# Fitting a nanobody to a putative heavy-metal-binding protein

The surface covered by the binder in this study is made of a helix, a long loop near the start of the chain, and the edge of some neighbouring strands. It belongs to a putative heavy-metal-binding protein from Paenibacillaceae, and the sequence used may be just one domain of it. Nothing here was measured: structures and outcomes alike are computed predictions.

The target sequence: MALFGKKEKQEEVQQELDMLVTTTENIGRPYEVLGLVTAKTRKTIDFDYETTTNELVQRAMRIEADAIVGFKYEISNTGSITDIIAYGTAVKFK

The starting binder, a nanobody of 115 residues: QVQLVESGGALVQPGGSLRLSCAASGFTASRNLMRWYRQAPGKEREWVAGMTGRTGTTSYEDSVKGRFTISRDDARNTVYLQMNSLKPEDTAVYYCNVALTGNYWGQGTQVTVSS

Predicted structure:
């Protein structure tokens, strides 16, 4: 996907360009925890991590999160099925 | 300094349409999570719609899905809320919001849906 070929400087391009999604809990500002958010997608062909991440972000927005901290994804292969699971802690800035 | 200015609120008939604008200054709207909220008399402020910066991912509160559309004009640093098929329940003060170093809010624009 040409639209999706992340090359260029984007290898280090940052997250404030979207809802902040980070693997660490320390983001240099106070926040309150809203709760866990999760998203799972099942791919049959050309699966796309960003689809799962976008779903997670949409879910976080619905509970009014400002960011997602502690982000992780997991790939679950069970026989011929591949699932992509994204999760993290939705937070609101104080 | 961060500033958000809403405009476009009006009195409209049920079934009508209205487009709200949120002019942003002091930051780049297309790089940040922008949201619309509303507050009806006697109620808490509620989230209506949001749009992420770079990817433009949108999300909507269930009661407005299919009727409201959030969009933006990057050249004007402005976010819009197109509201179609308006109902009396949509009557509220509408607020624009951005999450930066904290949450920033505009002054609000009044939308009244009444015959």
């Amino acid at each position: 996907m040409a639209l999706f070929g992340k090359k260029e400087k984007q290898e280090e391009v940052q997250q404030e360009l979207d809802m902040l999604v980070t693997t660490t809990e320390n983001i240099g500002r106070p926040y309150e925890v809203l709760g866990l958010v999760t998203a799972k997608t099942r791919k049959t062909i050309d699966f796309d991590y960003e689809t799962t991440t976008n779903e997670l972000v949409q879910r976080a927005m619905r509970i009014e999160a400002d960011a997602i901290v502690g982000f992780k994804y997991e790939i679950s292969n069970t026989g011929s099925i591949t699932d992509i699971i994204a999760y993290g802690t939705a937070v609101k800035f104080k | 300094q961060v500033q958000l200015v809403e405009s476009g609120g009006a009195l409209v008939q049920p079934g009508g349409s209205l487009r709200l604008s949120c002019a942003a200054s002091g930051f780049t709207a297309s790089r940040n999570l922008m949201r619309w909220y509303r507050q009806a008399p006697g109620k808490e402020r509620e989230w209506v719609a949001g749009m992420t910066g770079r990817t433009g991912t949108t999300s909507y509160e269930d009661s407005v899905k299919g009727r409201f559309t959030i969009s933006r004009d990057d050249a004007r640093n402005t976010v819009y809320l197109q509201m179609n098929s308006l109902k009396p329940e949509d009557t509220a003060v509408y607020y624009c919001n951005v999450a930066l170093t904290g949450n920033y809010w505009g002054q609000g624009t009044q939308v009244t849906v009444s015959s």

Residues are numbered sequentially along each chain, with no antibody numbering scheme. Each variant carries one or two replacements in the binder and is compared with the current lead, the best design so far. The starting nanobody is the first lead. The model cannot place it reliably on the target, so it offers no trustworthy contacts to reason from.

## CDR1 and CDR2

The first variant, R35M in CDR1, is predicted to bind worse than the current lead. Methionine keeps a long, flexible side chain but gives up arginine's charge and hydrogen-bond donors. Neither version has a dependable placement, so the loss cannot be traced to a target partner.

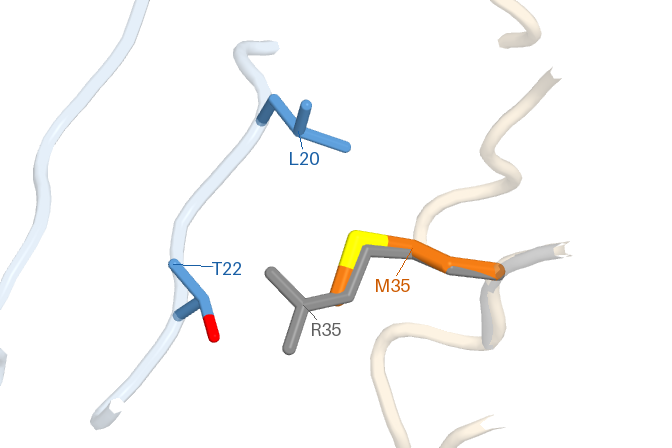
R35M near target L20 and T22, with the old binder laid onto the new pose; in the close-ups the old side chain is gray, the new one orange and the target's residues blue. Only one of the repeated predictions is pictured each time, with dashes for its possible hydrogen bonds; the text follows the consensus of the predictions, so the two can differ.

The joint effect of T52L and T55A on predicted binding is a reduction. Both remove a hydroxyl from CDR2, one adding greasy bulk and the other trimming the side chain to a methyl group. The docking remains uncertain, and either replacement could be responsible.

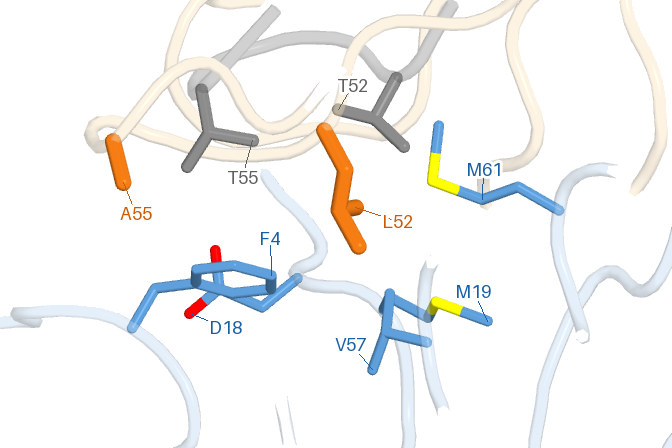
T52L and T55A with target F4, D18, M19, V57 and M61.

R31K, in CDR1, amounts to a neutral change in the predictions. Lysine preserves the positive charge and much of the reach of arginine, making this a mild replacement. The complex is still poorly defined, and the lead stays as it is.

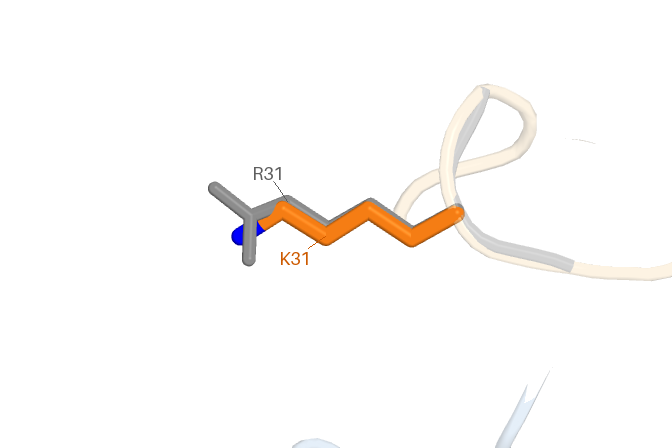
R31K, with the old binder laid onto the new pose and no target residue close enough to be drawn.

G50R together with T55I is expected to lower affinity for the target. In CDR2, a glycine gains a long, charged side chain, while a threonine exchanges its hydroxyl for more hydrocarbon. There are no reliable contacts to tell the two effects apart.

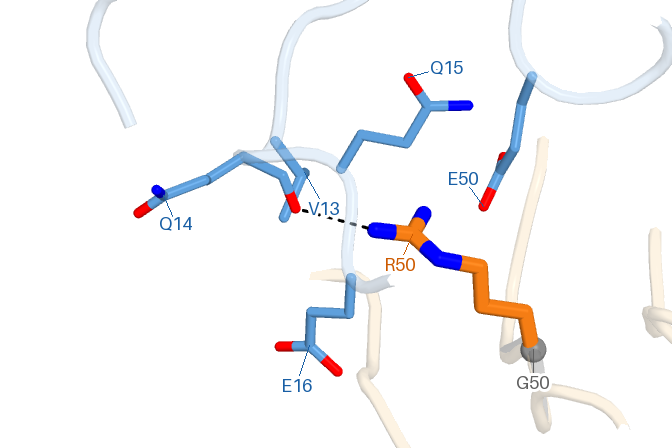
G50R with target V13, Q14, Q15, E16 and E50, the old binder laid onto the new pose.

## The tip of CDR3 and the length of CDR1

With T101D, modelled binding holds steady. The replacement puts a negative charge in CDR3 without settling the nanobody into a defined position, and it is not kept.

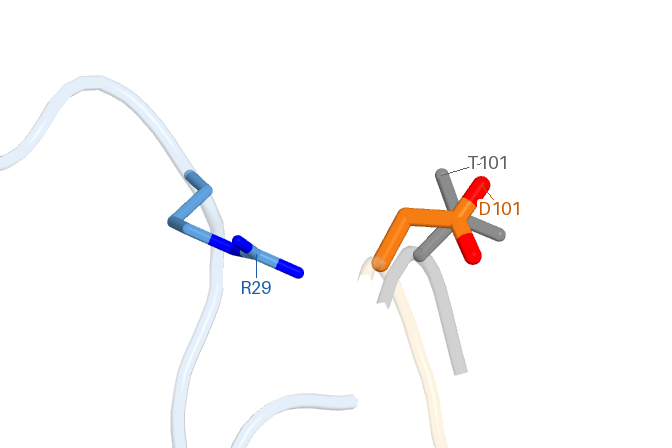
T101D near target R29, with the old binder laid onto the new pose.

R31M compares unfavourably with the current lead in the model. Methionine resembles lysine in shape but is uncharged. Since lysine is tolerated at this CDR1 position, a positive charge or at least a polar tip may be useful here, though no target partner can be identified.

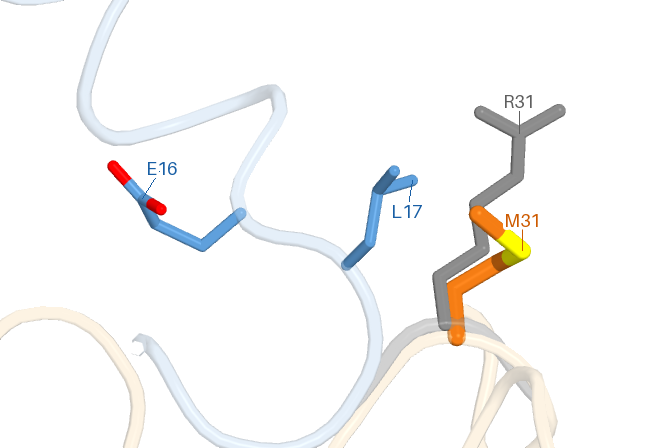
R31M with target E16 and L17.

The computed effect of R35W on binding is a reduction. The placement is again unresolved. A broad aromatic ring and a slim methionine both fall short of arginine, which suggests that the missing charge or hydrogen bonding matters more than size at binder position 35.

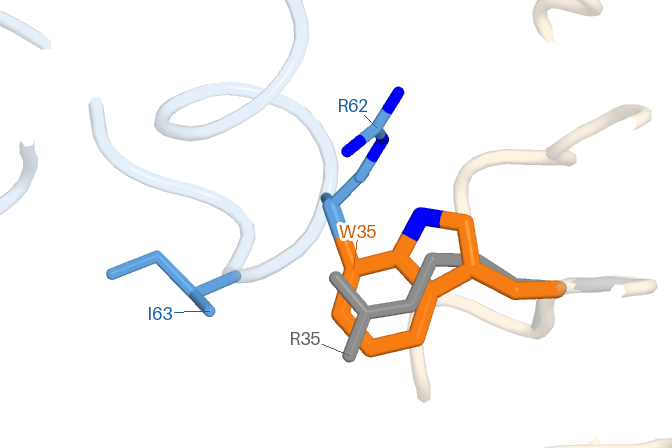
R35W with target R62 and I63, the old binder laid onto the new pose.

## CDR2 and the neighbouring loops

R54K comes out as a neutral change in predicted binding. As at binder position 31, one basic residue can stand in for another. The variant gains no clear contact with the target, and arginine stays in CDR2.

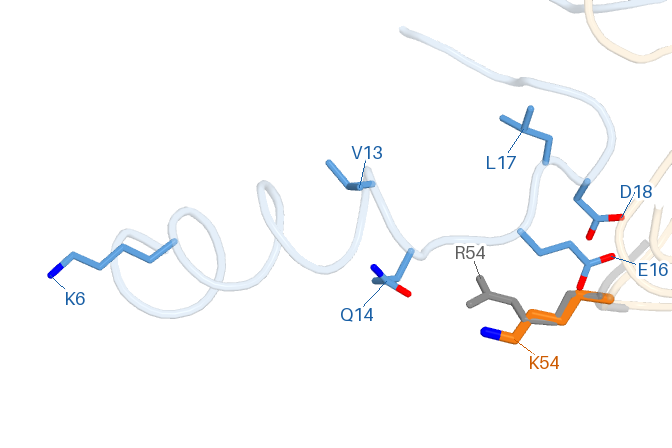
R54K with target K6, V13, Q14, E16, L17 and D18.

G53Y is expected to weaken binding. Glycine allows tight backbone turns that other residues adopt less easily, so tyrosine might strain or crowd CDR2. This is an inference from general chemistry, as neither design docks convincingly.

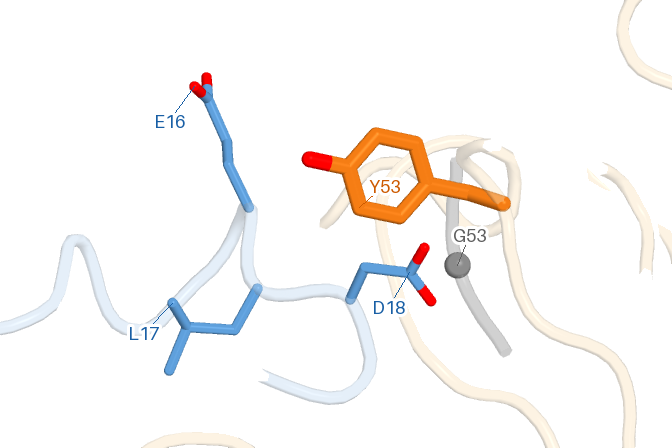
G53Y with target E16, L17 and D18.

With S59F, binding stays about level according to the model. A small hydroxyl side chain at the end of CDR2 becomes a large, flat ring, yet the binder's position remains in doubt. The replacement is not carried forward.

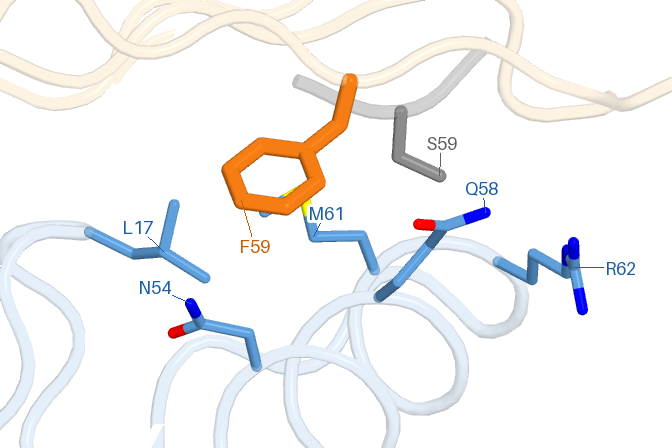
S59F with target L17, N54, Q58, M61 and R62.

The variant combining L33I and R54P is predicted to be worse than the current lead. Isoleucine moves a branch closer to the CDR1 backbone, while proline removes a charge and a backbone hydrogen-bond donor from CDR2. Without a settled complex or either replacement alone, the cause stays open.

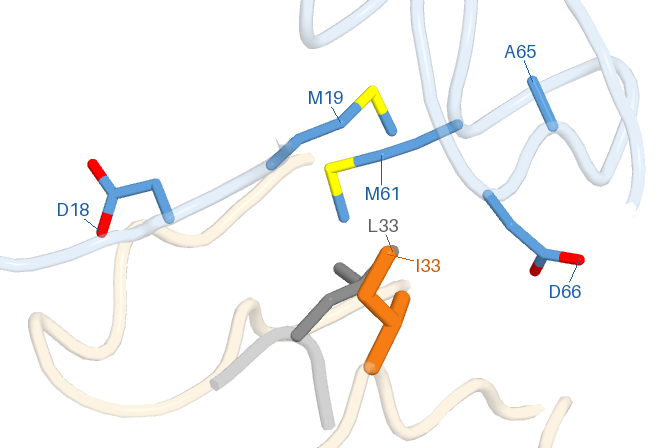
L33I with target D18, M19, M61, A65 and D66.

S59I has the effect of reducing predicted binding. Bulk and hydrophobicity alone cannot be the reason, because phenylalanine is tolerated at the same position. Isoleucine's branching next to the backbone may fit less well, but no dependable contacts confirm this.

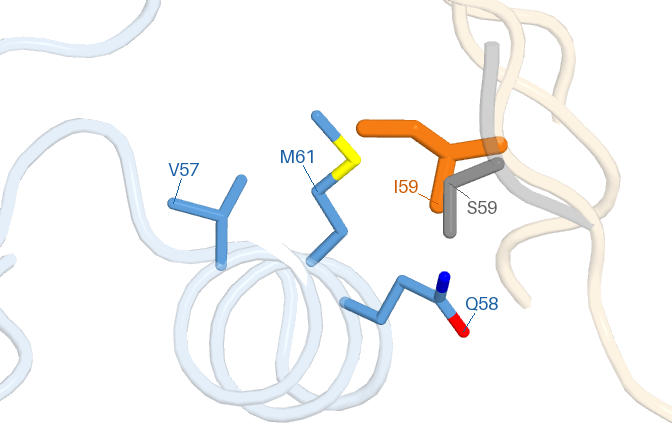
S59I with target V57, Q58 and M61, the old binder laid onto the new pose.

G50L is a setback in the model, and the docking is still unclear. Unlike the earlier arginine, leucine is tested here by itself. Both variants that add a large side chain at binder position 50 lose ground, consistent with there being little room at the base of CDR2.

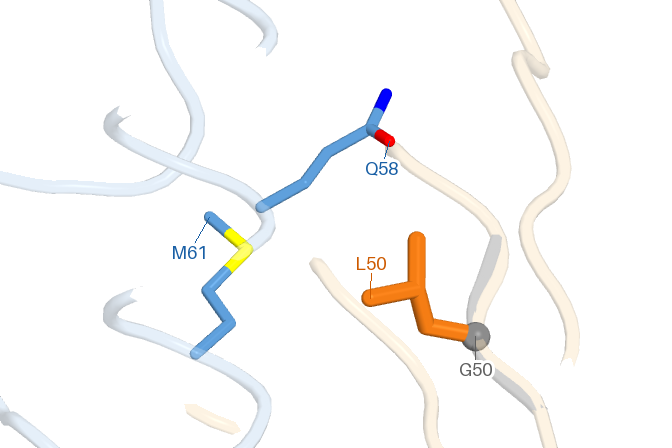
G50L with target Q58 and M61.

T52I paired with L100W is expected to reduce affinity. The first removes a hydroxyl from CDR2 and the second enlarges a hydrophobic residue in CDR3. No reliable interface emerges. Like leucine before it, isoleucine at position 52 comes with a second replacement, so neither can be blamed individually.

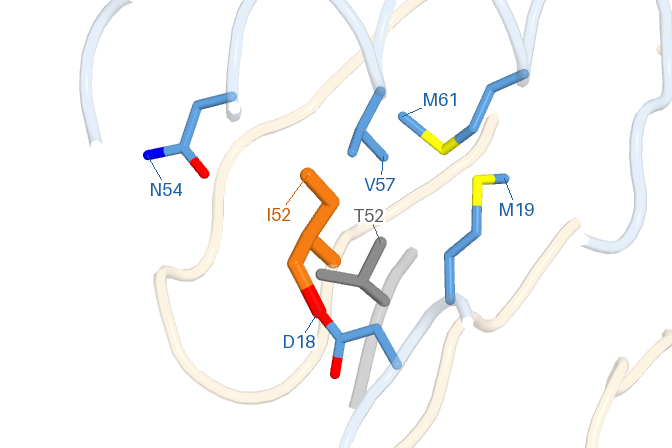
T52I with target D18, M19, N54, V57 and M61.

## CDR3 and CDR2 against the target's strands, loop and helix

With N103K, modelled binding rises sharply, and this variant becomes the current lead. A neutral amide in CDR3 gives way to a longer, positively charged side chain. The lysine makes no consistent contact with the target in this variant, so direct contacts do not explain the large gain. It may favour a productive CDR3 shape, or be drawn towards acidic target residues such as D66.

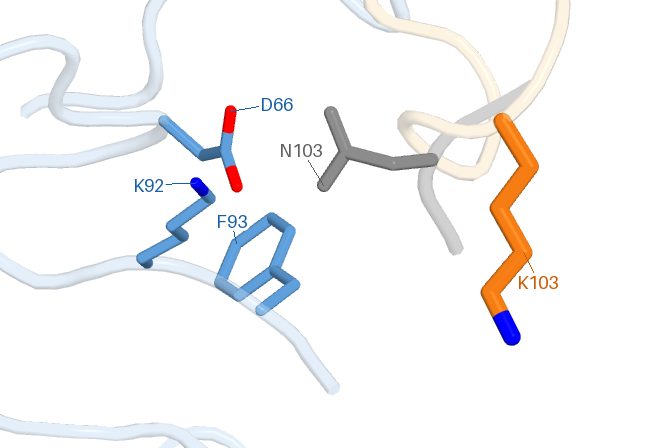
N103K with target D66, K92 and F93.

Added to that lead, T52W and G102T together give a better predicted binder. Both are carried forward.

In CDR2, the old T52 rests against target M61. The new W52 lies across target M19 and V21 and the helix residues T53, N54 and V57, and it forms hydrogen bonds with target D18 and the backbone of M19. Tryptophan plausibly suits this site because its ring can span loop and helix while offering a polar NH, a combination that leucine and isoleucine lack.

In CDR3, G102 has no lasting contact, whereas T102 hydrogen-bonds through its backbone to target Q14. Other binder residues gain contacts too: L33 sits against target M19 and makes a backbone hydrogen bond to D18, and R54 forms a salt bridge with target E50. The interface seems to tighten as a whole, and neither replacement can be credited alone.

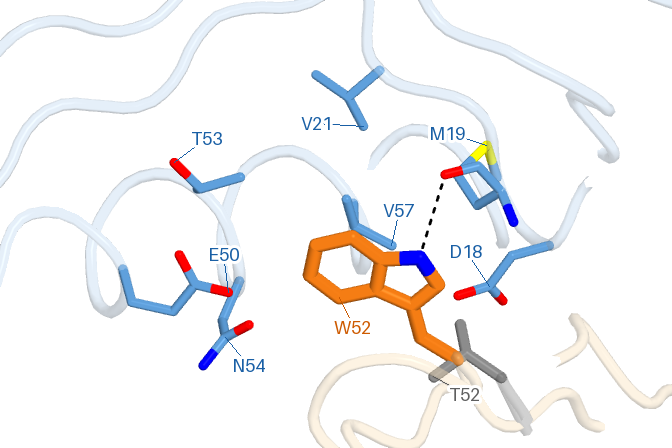
T52W with target D18, M19, V21, E50, T53, N54 and V57.

T101D, now made in this new lead, has a neutral effect on predicted binding. The binder's T101 leans on target Q14, hydrogen-bonds to the backbone of Q15 through both its side chain and its own backbone, and makes a backbone hydrogen bond to target R29. D101 only grazes target L17 and R29.

The contacts do not explain why losing so much costs so little. Attraction between aspartate and the nearby arginine might compensate, but no salt bridge is seen. Threonine stays.

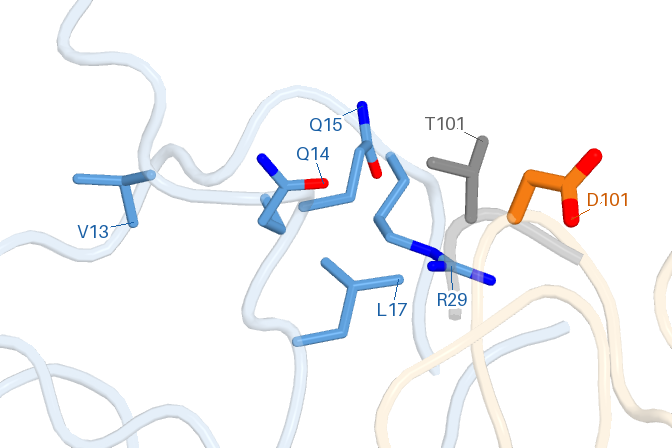
T101D with target V13, Q14, Q15, L17 and R29.

A99V is a predicted improvement and joins the lead. The CDR3 alanine just brushes target L17 and D66, whereas valine nestles against target F93, in a strand. Its two extra methyl groups probably give it the reach to meet that aromatic ring. Binder N32 also gains a hydrogen bond to target E16, and T101 a backbone hydrogen bond to target Q14, so some of the benefit may come from better seating of the loops.

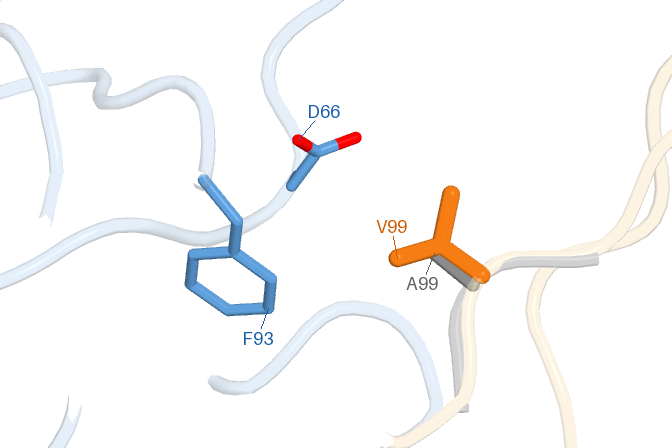
A99V with target D66 and F93.

## The whole interface

The best design overall carries T52W, A99V, G102T and N103K. It is predicted to bind far better than the starting nanobody, and its interface is modelled with confidence.

The final sequence: QVQLVESGGALVQPGGSLRLSCAASGFTASRNLMRWYRQAPGKEREWVAGMWGRTGTTSYEDSVKGRFTISRDDARNTVYLQMNSLKPEDTAVYYCNVVLTTKYWGQGTQVTVSS

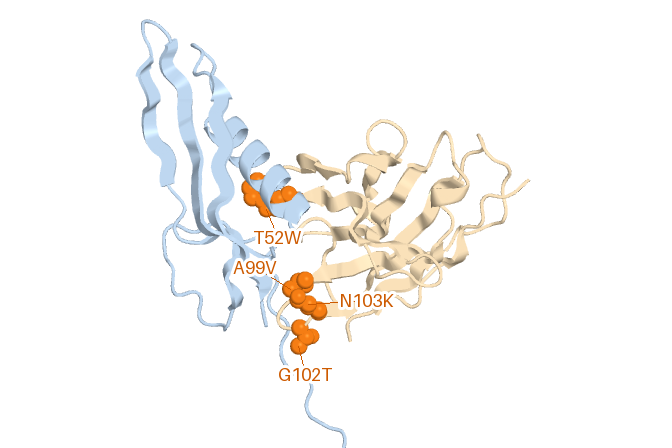
The final complex, with the target pale blue, the binder pale orange and the side chains that differ from the start as orange spheres.

## What the target's surface favours

Where the target's loop meets its helix, the predictions favour a large aromatic side chain that can also donate a hydrogen bond. Binder W52 fills this role, though it was only tested alongside T102, and L33 adds hydrophobic cover over target M19 and M61. At target F93, a modest hydrophobic side chain such as binder V99 is preferred to alanine.

Acidic target residues are matched by positive charges. In the final model, binder R35 and K103 both form salt bridges with target D66, which offers a possible reason for the earlier results at those positions. Binder R54 pairs with target E50. The charges reverse at target R62, which is met by binder D62. Binder K103 and K65 also lie near like charges, target K92 and R62 respectively, at an unknown cost.

The target's long loop calls for hydrogen bonds, many from the binder's backbone. Binder T101, T102 and Y104 gather around target Q14, T28 and N32 engage target E16, and G53 and R54 help hold target D18. Along the helix, small hydroxyl residues, binder T55, T57 and S59, meet target N54 and Q58, while framework Y37 and W47 cover target E64.

The predictions argue against replacing binder R31 or R35 with the hydrophobic residues tried, putting large side chains at G50 or G53, and placing isoleucine at 59. These cautions come from designs with uncertain placement, so they are less secure. Overall, the predictions favour keeping those glycines and basic residues, with lysine at 103, valine at 99, and tryptophan at 52 paired with threonine at 102.